Mutations in a nanobody designed against a phage gp36-like protein

The target is the phage gp36-like protein from Sporomusaceae: MIYCFIDDIRDELLKKLVTEDDLQEAGNEIDDLARSLNVNPAKIPNPAPNTVKKLAAALTLTITARNSSLMNASGDGEDAYEKKRQVWAKEVDRLSRMITPELLLGGNPPEKRRFPMTVEMKRA

The starting nanobody, numbered sequentially along its chain, is: QVQLVESGGGLVQAGGSLRLSCAASGSIISTSLTGWYRQAPGKQRELVAAILSNGSIQYADSVKGRFTLSRDNAKNTVYLQMNSLKPEDTAVYYCNVQRRLSYWGQGTQVTVSS

Folding the sequences together gives this model.
Amino acid sequence: MIYCFIDDIRDELLKKLVTEDDLQEAGNEIDDLARSLNVNPAKIPNPAPNTVKKLAAALTLTITARNSSLMNASGDGEDAYEKKRQVWAKEVDRLSRMITPELLLGGNPPEKRRFPMTVEMKRA
Amino acid sequence: QVQLVESGGGLVQAGGSLRLSCAASGSIISTSLTGWYRQAPGKQRELVAAILSNGSIQYADSVKGRFTLSRDNAKNTVYLQMNSLKPEDTAVYYCNVQRRLSYWGQGTQVTVSS
Repeated sequence: MIYCFIDDIRDELLKKLVTEDDLQEAGNEIDDLARSLNVNPAKIPNPAPNTVKKLAAALTLTITARNSSLMNASGDGEDAYEKKRQVWAKEVDRLSRMITPELLLGGNPPEKRRFPMTVEMKRA
Repeated sequence: QVQLVESGGGLVQAGGSLRLSCAASGSIISTSLTGWYRQAPGKQRELVAAILSNGSIQYADSVKGRFTLSRDNAKNTVYLQMNSLKPEDTAVYYCNVQRRLSYWGQGTQVTVSS
């Protein structure tokens, strides 16, 4: 599943290097994250929730930067692509920690059970 | 320099159908992420449907089962068949091609009256 598109990308240097394969790889990582949280990826809304779209963009940019750094590897140490990969990898880490089953489902509860007034106390 | 020419918009009653077309100048459709977006007054532009270069198609939940995206690579054209139209489908519809840059048509108005 693709959760962000090239037009969603805001890094102007890397945007020109993003491939469809990069978008798909990022989507596969989100699908895997969803499964690790016991969420069926097919239940994620389309369009995806904004945080999921931001994570997909950051994953894509990490992948694109990694691939561009590998092709530019001359043994010179850190290049501009490796520096960008590090920046976007930190953003991936930050956004990934925000992902919950409820967020993946767009704030729509998968099933609503009716409870008396005590239900709200259980949610606290 | 890619130009996208949209056609097929108009006024239609709820329950009706329209077919949007987007013709590209140049053979870019078959090798690009191609699709339709829409923007209603006061709303953000949203993806309607997209087709990947490998032929995979993704639909927004709001249109799944009612809209059909197709591609004619020989004519360098993408189509959006819109069935069972609802007033909430009223928007300007934009053709989009994404390769290394994003290319947009000028948009075509679709108005669905109740």

All structures and binding outcomes described here come from computational prediction rather than measurement.

The first variant changes Arg100 to His and Leu101 to Asp in the nanobody's CDR3 loop. Arg100 only grazes target Ile6, Lys15, Lys16 and Leu17, and Leu101 has no consistent contact. Introducing the pair is predicted to raise binding. His100 hydrogen-bonds to the backbone of target Lys16, and Asp101 forms salt bridges with target Lys15 and Lys16. Swapping a positive charge for a negative one near these lysines probably helps, although neither mutation is tested alone. This variant becomes the reference, the design on which further variants are built and against which they are compared.

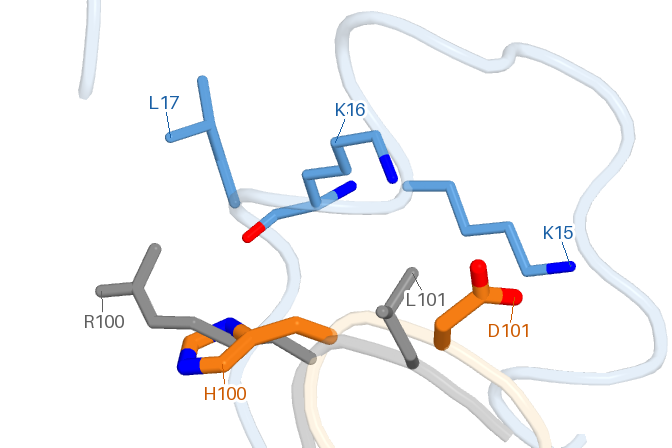
Arg100 to His and Leu101 to Asp are shown near target Lys15, Lys16 and Leu17, with old side chains gray, new ones orange and target residues blue. Dashes in these pictures mark polar contacts in a single prediction; the discussion ignores those that don't recur across predictions.

The next variant combines Leu33 to Asp in CDR1 with Gln98 to His in CDR3. Leu33 rests on target Phe5, and its backbone hydrogen-bonds to target Glu20. Gln98 lies against target Ile6 and Asp7 and hydrogen-bonds to their backbone. It would seem that these mutations leave predicted affinity much lower. No reliable binding pose emerges. A carboxylate would be a poor partner for the Phe5 ring, but losing the glutamine could matter as much.

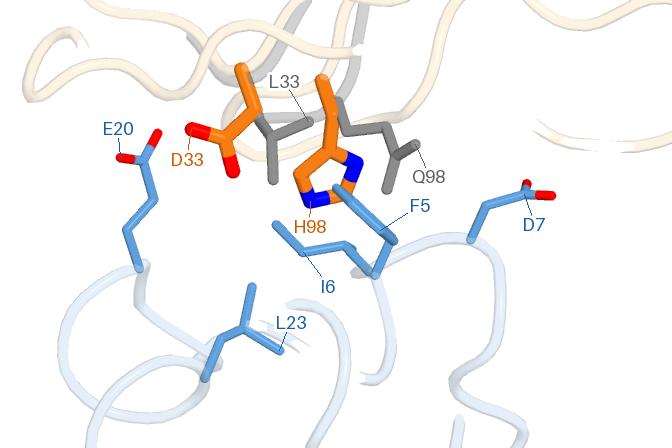
Leu33 to Asp and Gln98 to His are overlaid on the reference pose near target Phe5, Ile6, Asp7 and Glu20.

Leu33 to Gly is then paired with Leu52 to Ser. Leu33 contacts target Phe5 and Glu20, while Leu52, in CDR2, sits against target Ile2 and Glu20. What the pair does is sharply reduce modelled binding. The nanobody cannot be placed with confidence, plausibly because both mutations strip nonpolar surface from the interface.

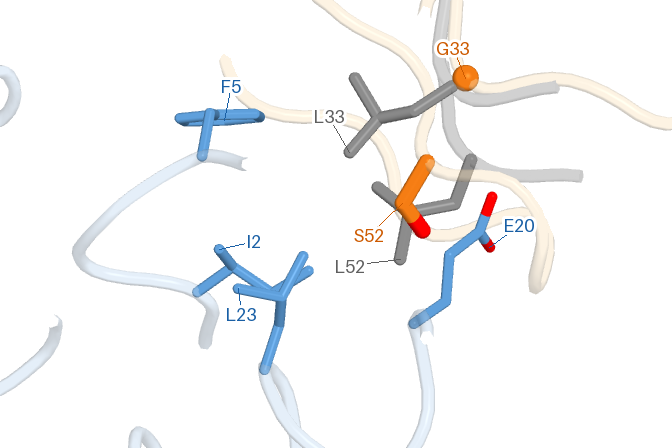
Leu33 to Gly and Leu52 to Ser are overlaid on the reference pose near target Ile2, Phe5, Glu20 and Leu23.

Another variant changes Leu52 to Tyr and Asn54 to Glu in CDR2. Leu52 touches target Ile2 and Glu20, and Asn54 only brushes that glutamate. Introducing both is expected to lower binding greatly. With no dependable pose, the cause is uncertain: Glu54 may repel target Glu20, or the tyrosine may fit poorly.

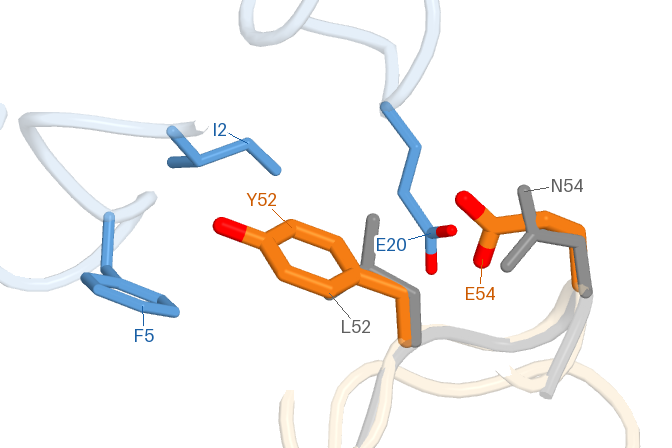
Leu52 to Tyr and Asn54 to Glu are overlaid on the reference pose near target Ile2, Phe5 and Glu20.

Ser53 to Lys is tested with Gln98 to Ser. Ser53, in CDR2, hydrogen-bonds to target Glu20 through both backbone and side chain, and Gln98 bonds to the backbone of target Ile6 and Asp7. These mutations appear to leave computed affinity far lower. The complex has no well-defined arrangement. Lysine may be too long to replace the hydroxyl despite its complementary charge, and serine may be too short to replace the glutamine.

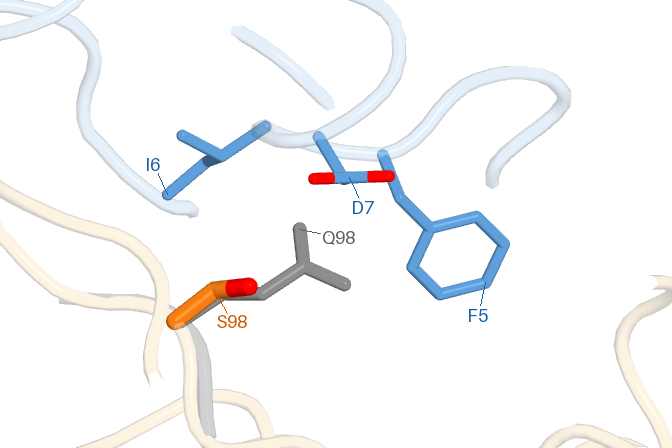
Gln98 to Ser is overlaid on the reference pose near target Phe5, Ile6 and Asp7.

The following variant carries Gln58 to Ser and Gln98 to His. Gln58, in CDR2, lies against target Met1 and Ile2 and hydrogen-bonds to the Ile2 backbone, much as Gln98 engages target Ile6 and Asp7. Their effect is a large reduction in predicted binding. No trustworthy pose remains. Both mutations remove an amide that grips the target's backbone, so either could be responsible.

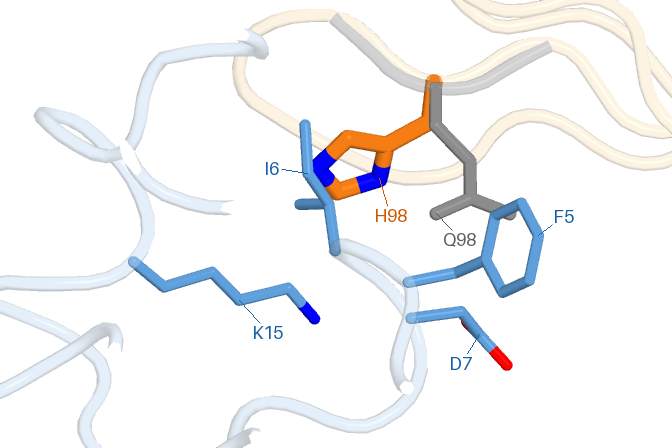
Gln98 to His is overlaid on the reference pose near target Phe5, Ile6, Asp7 and Lys15.

Leu52 to Asn, made alone, replaces the side chain resting on target Ile2 and Glu20. Introducing it is predicted to lower binding substantially. The variant has no convincing placement on the target. Asparagine is close to leucine in size but polar, which suggests that this position needs a hydrophobic partner for target Ile2.

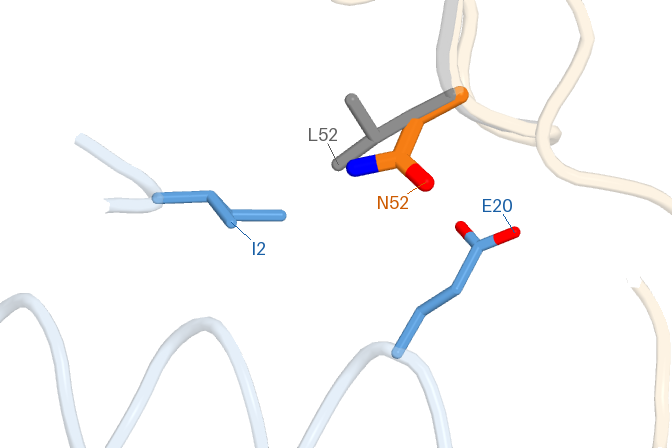
Leu52 to Asn is overlaid on the reference pose near target Ile2 and Glu20.

Leu33 to Ile alters the residue that touches target Phe5 and bonds through its backbone to target Glu20. It would seem that this mutation leaves predicted affinity much higher. Ile33 keeps the Phe5 contact and now lies against Glu20, without the backbone hydrogen bond. Nearby, Leu52 loses contact with target Glu20, and Gln58 stops packing against target Ile2 while still bonding to its backbone. The β-branched side chain may fit this surface more snugly, but the contacts alone do not explain so large a gain. This variant, which retains His100 and Asp101, becomes the reference.

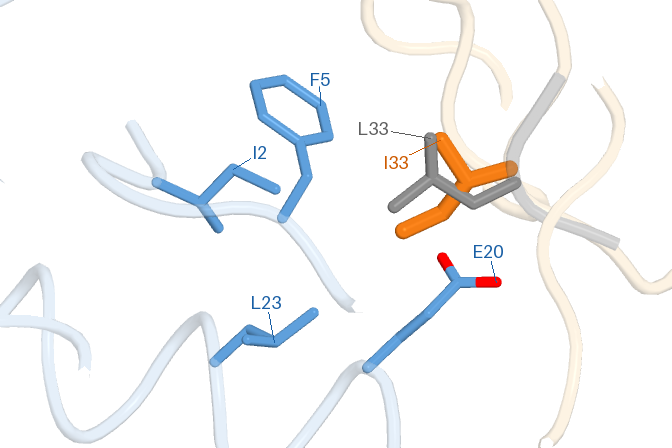
Leu33 to Ile is shown near target Ile2, Phe5, Glu20 and Leu23.

On this background, Thr31 to Leu in CDR1 is combined with Ser53 to Ala. Thr31 makes only marginal contact with target Glu20, whereas Ser53 hydrogen-bonds to it. What these mutations do is markedly reduce modelled binding. The pose becomes uncertain. Loss of the serine hydroxyl, a good donor to a carboxylate, is a likely cause, although a contribution from Leu31 cannot be excluded.

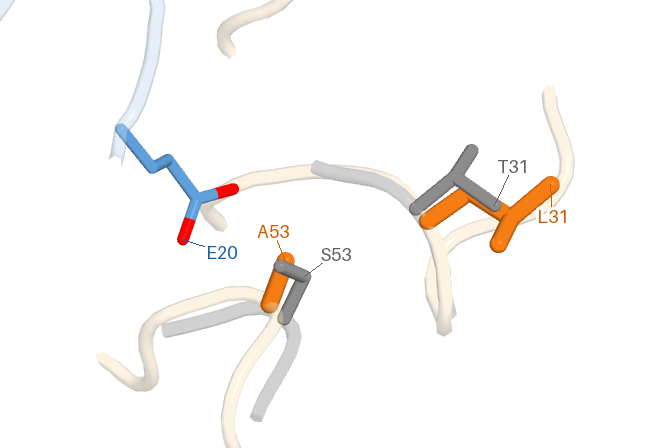
Thr31 to Leu and Ser53 to Ala are overlaid on the reference pose near target Glu20.

Thr31 to Tyr comes next, together with Gln58 to Leu. Thr31 skims target Glu20, while Gln58 touches target Met1 and bonds to the backbone of target Ile2. Introducing the pair is expected to lower binding steeply. No reliable complex is obtained. A leucine side chain cannot make the glutamine's hydrogen bond, and the bulky tyrosine may add a separate penalty.

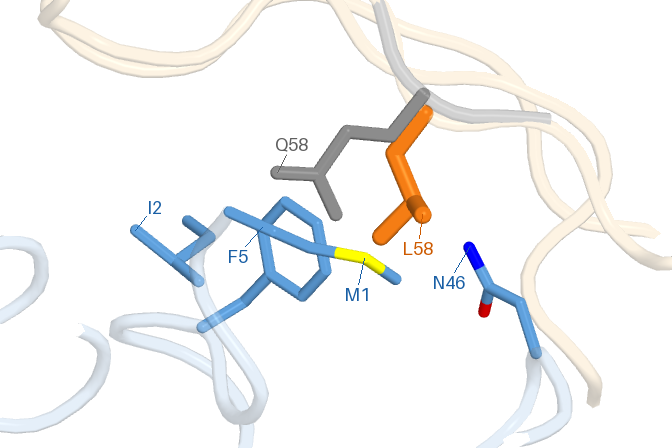
Gln58 to Leu is overlaid on the reference pose near target Met1, Ile2, Phe5 and Asn46.

Gln58 to Glu changes only the residue contacting target Met1 and the Ile2 backbone. This mutation appears to leave computed affinity far lower. The nanobody again lacks a settled pose. Glutamate preserves glutamine's shape but is charged and cannot donate a hydrogen bond from its side chain, so the neutral amide is probably what this site requires.

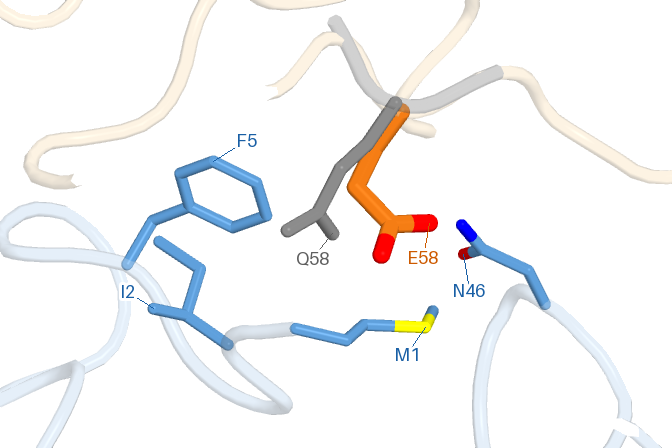
Gln58 to Glu is overlaid on the reference pose near target Met1, Ile2, Phe5 and Asn46.

Ile33 to Trp is paired with Tyr59 to Asp. Ile33 sits against target Phe5 and Glu20, and the backbone of Tyr59, in CDR2, hydrogen-bonds to target Asn46. Their effect is to reduce predicted binding severely. No pose is secure enough to interpret. Tryptophan may be too large for the space, and aspartate could disturb the backbone around position 59, but these effects cannot be separated.

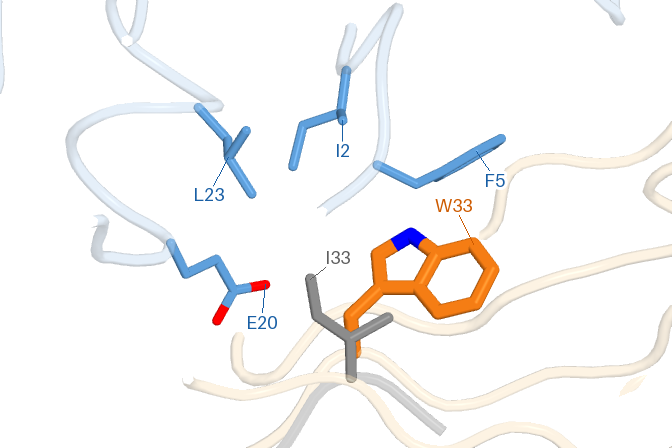
Ile33 to Trp is shown near target Ile2, Phe5, Glu20 and Leu23.

A further variant carries Leu52 to Ala and Gln98 to Val. Leu52 contacts target Ile2, and Gln98 lies along target Ile6 and Asp7, bonded to their backbone. Introducing these mutations is predicted to lower binding greatly. The binding mode is unresolved. Alanine probably falls short of target Ile2, while valine offers no side-chain hydrogen bonds.

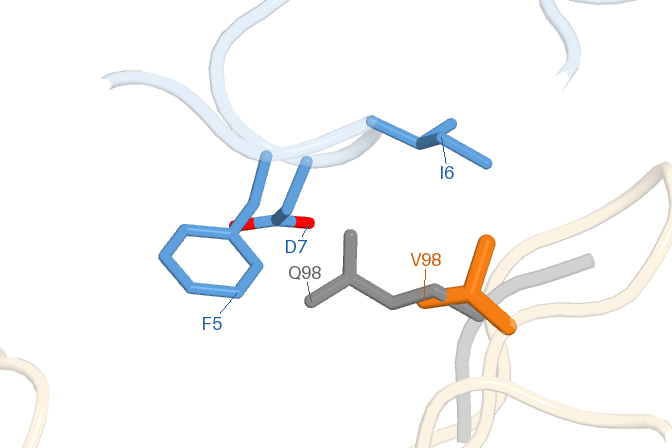
Gln98 to Val is overlaid on the reference pose near target Phe5, Ile6 and Asp7.

Thr31 to Ile replaces a residue that only grazes target Glu20. It would seem that this mutation leaves predicted affinity about where it was. Ile31 makes the same marginal contact, consistent with a position at the edge of the interface. This tolerance hints that the earlier losses involving position 31 owe more to the accompanying mutations. The reference keeps Thr31.

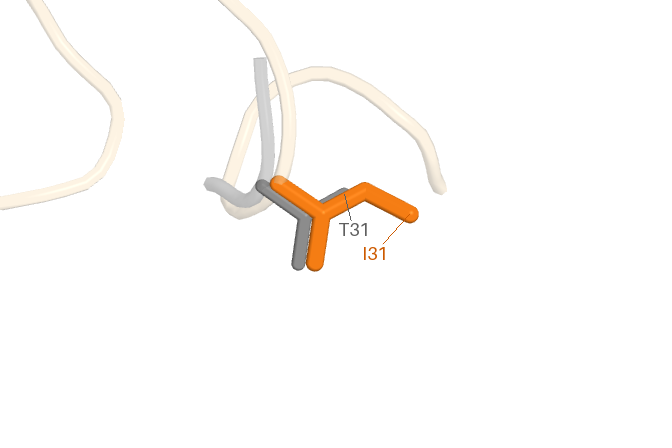
Thr31 to Ile is shown, with no target residue near enough to be drawn.

Leu52 to Tyr is next combined with Asp101 to Pro. In the current reference, Leu52 touches target Ile2 and Asp101 forms a salt bridge with target Lys16. What the pair does is strongly reduce modelled binding. The nanobody shifts, with Tyr52 lying against target Phe5 and Glu20 and hydrogen-bonding to the backbone of target Ile6. Pro101 makes no stable contact, His100 loses its bond to target Lys16, and Gln98 no longer packs against target Ile6 and Asp7. The weakened CDR3 interface probably outweighs the tyrosine's new contacts, although either mutation could drive the shift.

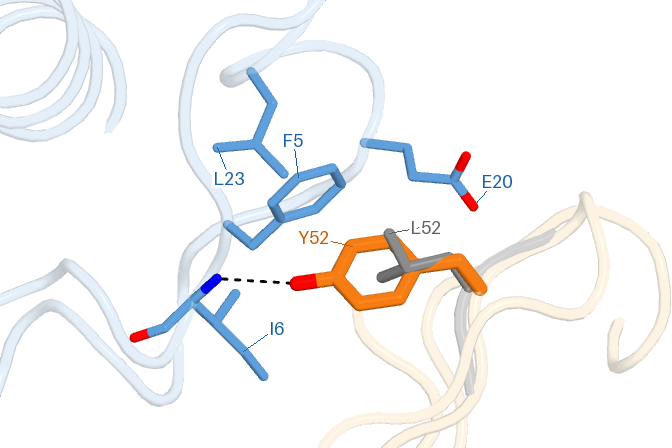
Leu52 to Tyr is shown near target Phe5, Ile6, Glu20 and Leu23, with the reference nanobody overlaid on the variant's pose.

Gln58 to Asp replaces the amide that meets target Met1 and the Ile2 backbone. Introducing it is expected to lower binding sharply. No credible pose results. Like glutamate, aspartate is charged and lacks a side-chain donor, and it is also shorter, which supports the inferred need for glutamine here.

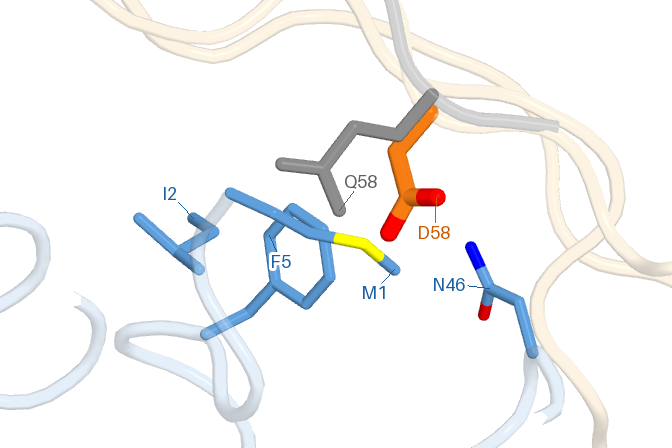
Gln58 to Asp is overlaid on the reference pose near target Met1, Ile2, Phe5 and Asn46.

Leu52 to Phe changes the side chain next to target Ile2. This mutation appears to leave computed affinity essentially unchanged. Phe52 keeps that contact and reaches target Phe5 and Glu20, and Gln58 regains its packing against target Ile2, yet the added contacts bring no clear benefit. The position seems to accept a nonpolar ring, so bulk alone is unlikely to explain the Tyr52 variants. The reference keeps Leu52.

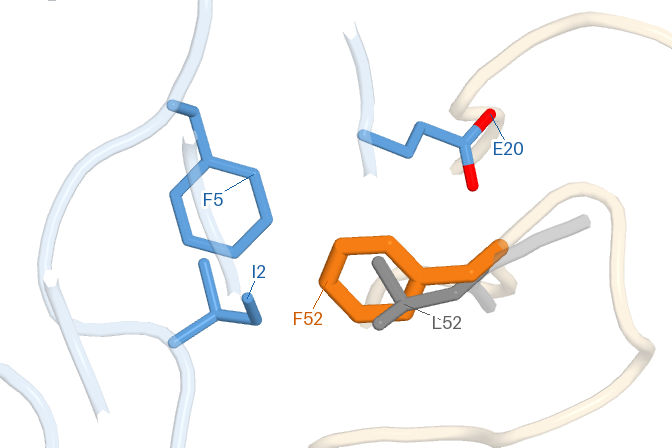
Leu52 to Phe is shown near target Ile2, Phe5 and Glu20.

The best design overall carries Leu33 to Ile, Arg100 to His and Leu101 to Asp. Its interface is modelled with confidence, and it is predicted to bind far better than the starting nanobody.

Its sequence is: QVQLVESGGGLVQAGGSLRLSCAASGSIISTSITGWYRQAPGKQRELVAAILSNGSIQYADSVKGRFTLSRDNAKNTVYLQMNSLKPEDTAVYYCNVQRHDSYWGQGTQVTVSS

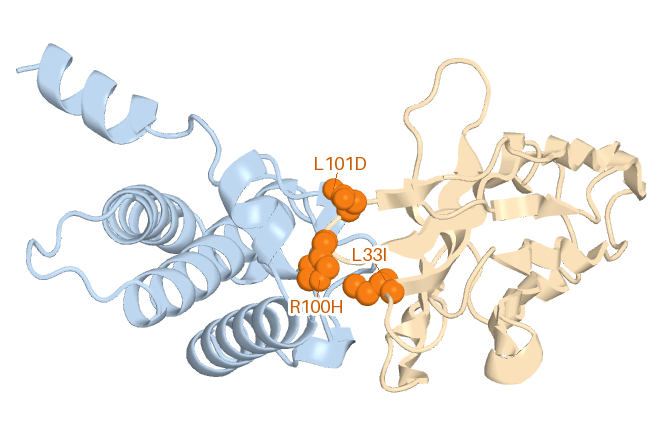
The whole final complex is shown with the target pale blue, the nanobody pale orange and the side chains that differ from the start as orange spheres.

The predictions favor a binder that covers target Ile2 and Phe5 with hydrophobic side chains. Isoleucine is the best residue tried at nanobody position 33, leucine or phenylalanine serves at 52, and the unvaried Leu47 and Ala50 also rest on target Phe5. Around this patch, they favor neutral hydrogen-bonding residues: Gln58 for the backbone of target Ile2, Gln98 for that of target Ile6 and Asp7, and Ser53 for target Glu20. His100 and the acidic Asp101 are favored as a pair beside target Lys16. Nanobody Tyr59 and Asp61 add contacts with target Asn46, as do Ser102 and Trp104 with target Asp7, although their individual importance is untested.

The clearest changes to avoid are a polar residue such as asparagine at nanobody position 52 and an acid at 58. The predictions also disfavor replacing Ser53 or Gln98, placing glycine, aspartate or tryptophan at 33, and placing a small residue or tyrosine at 52, but that evidence comes only from paired mutations.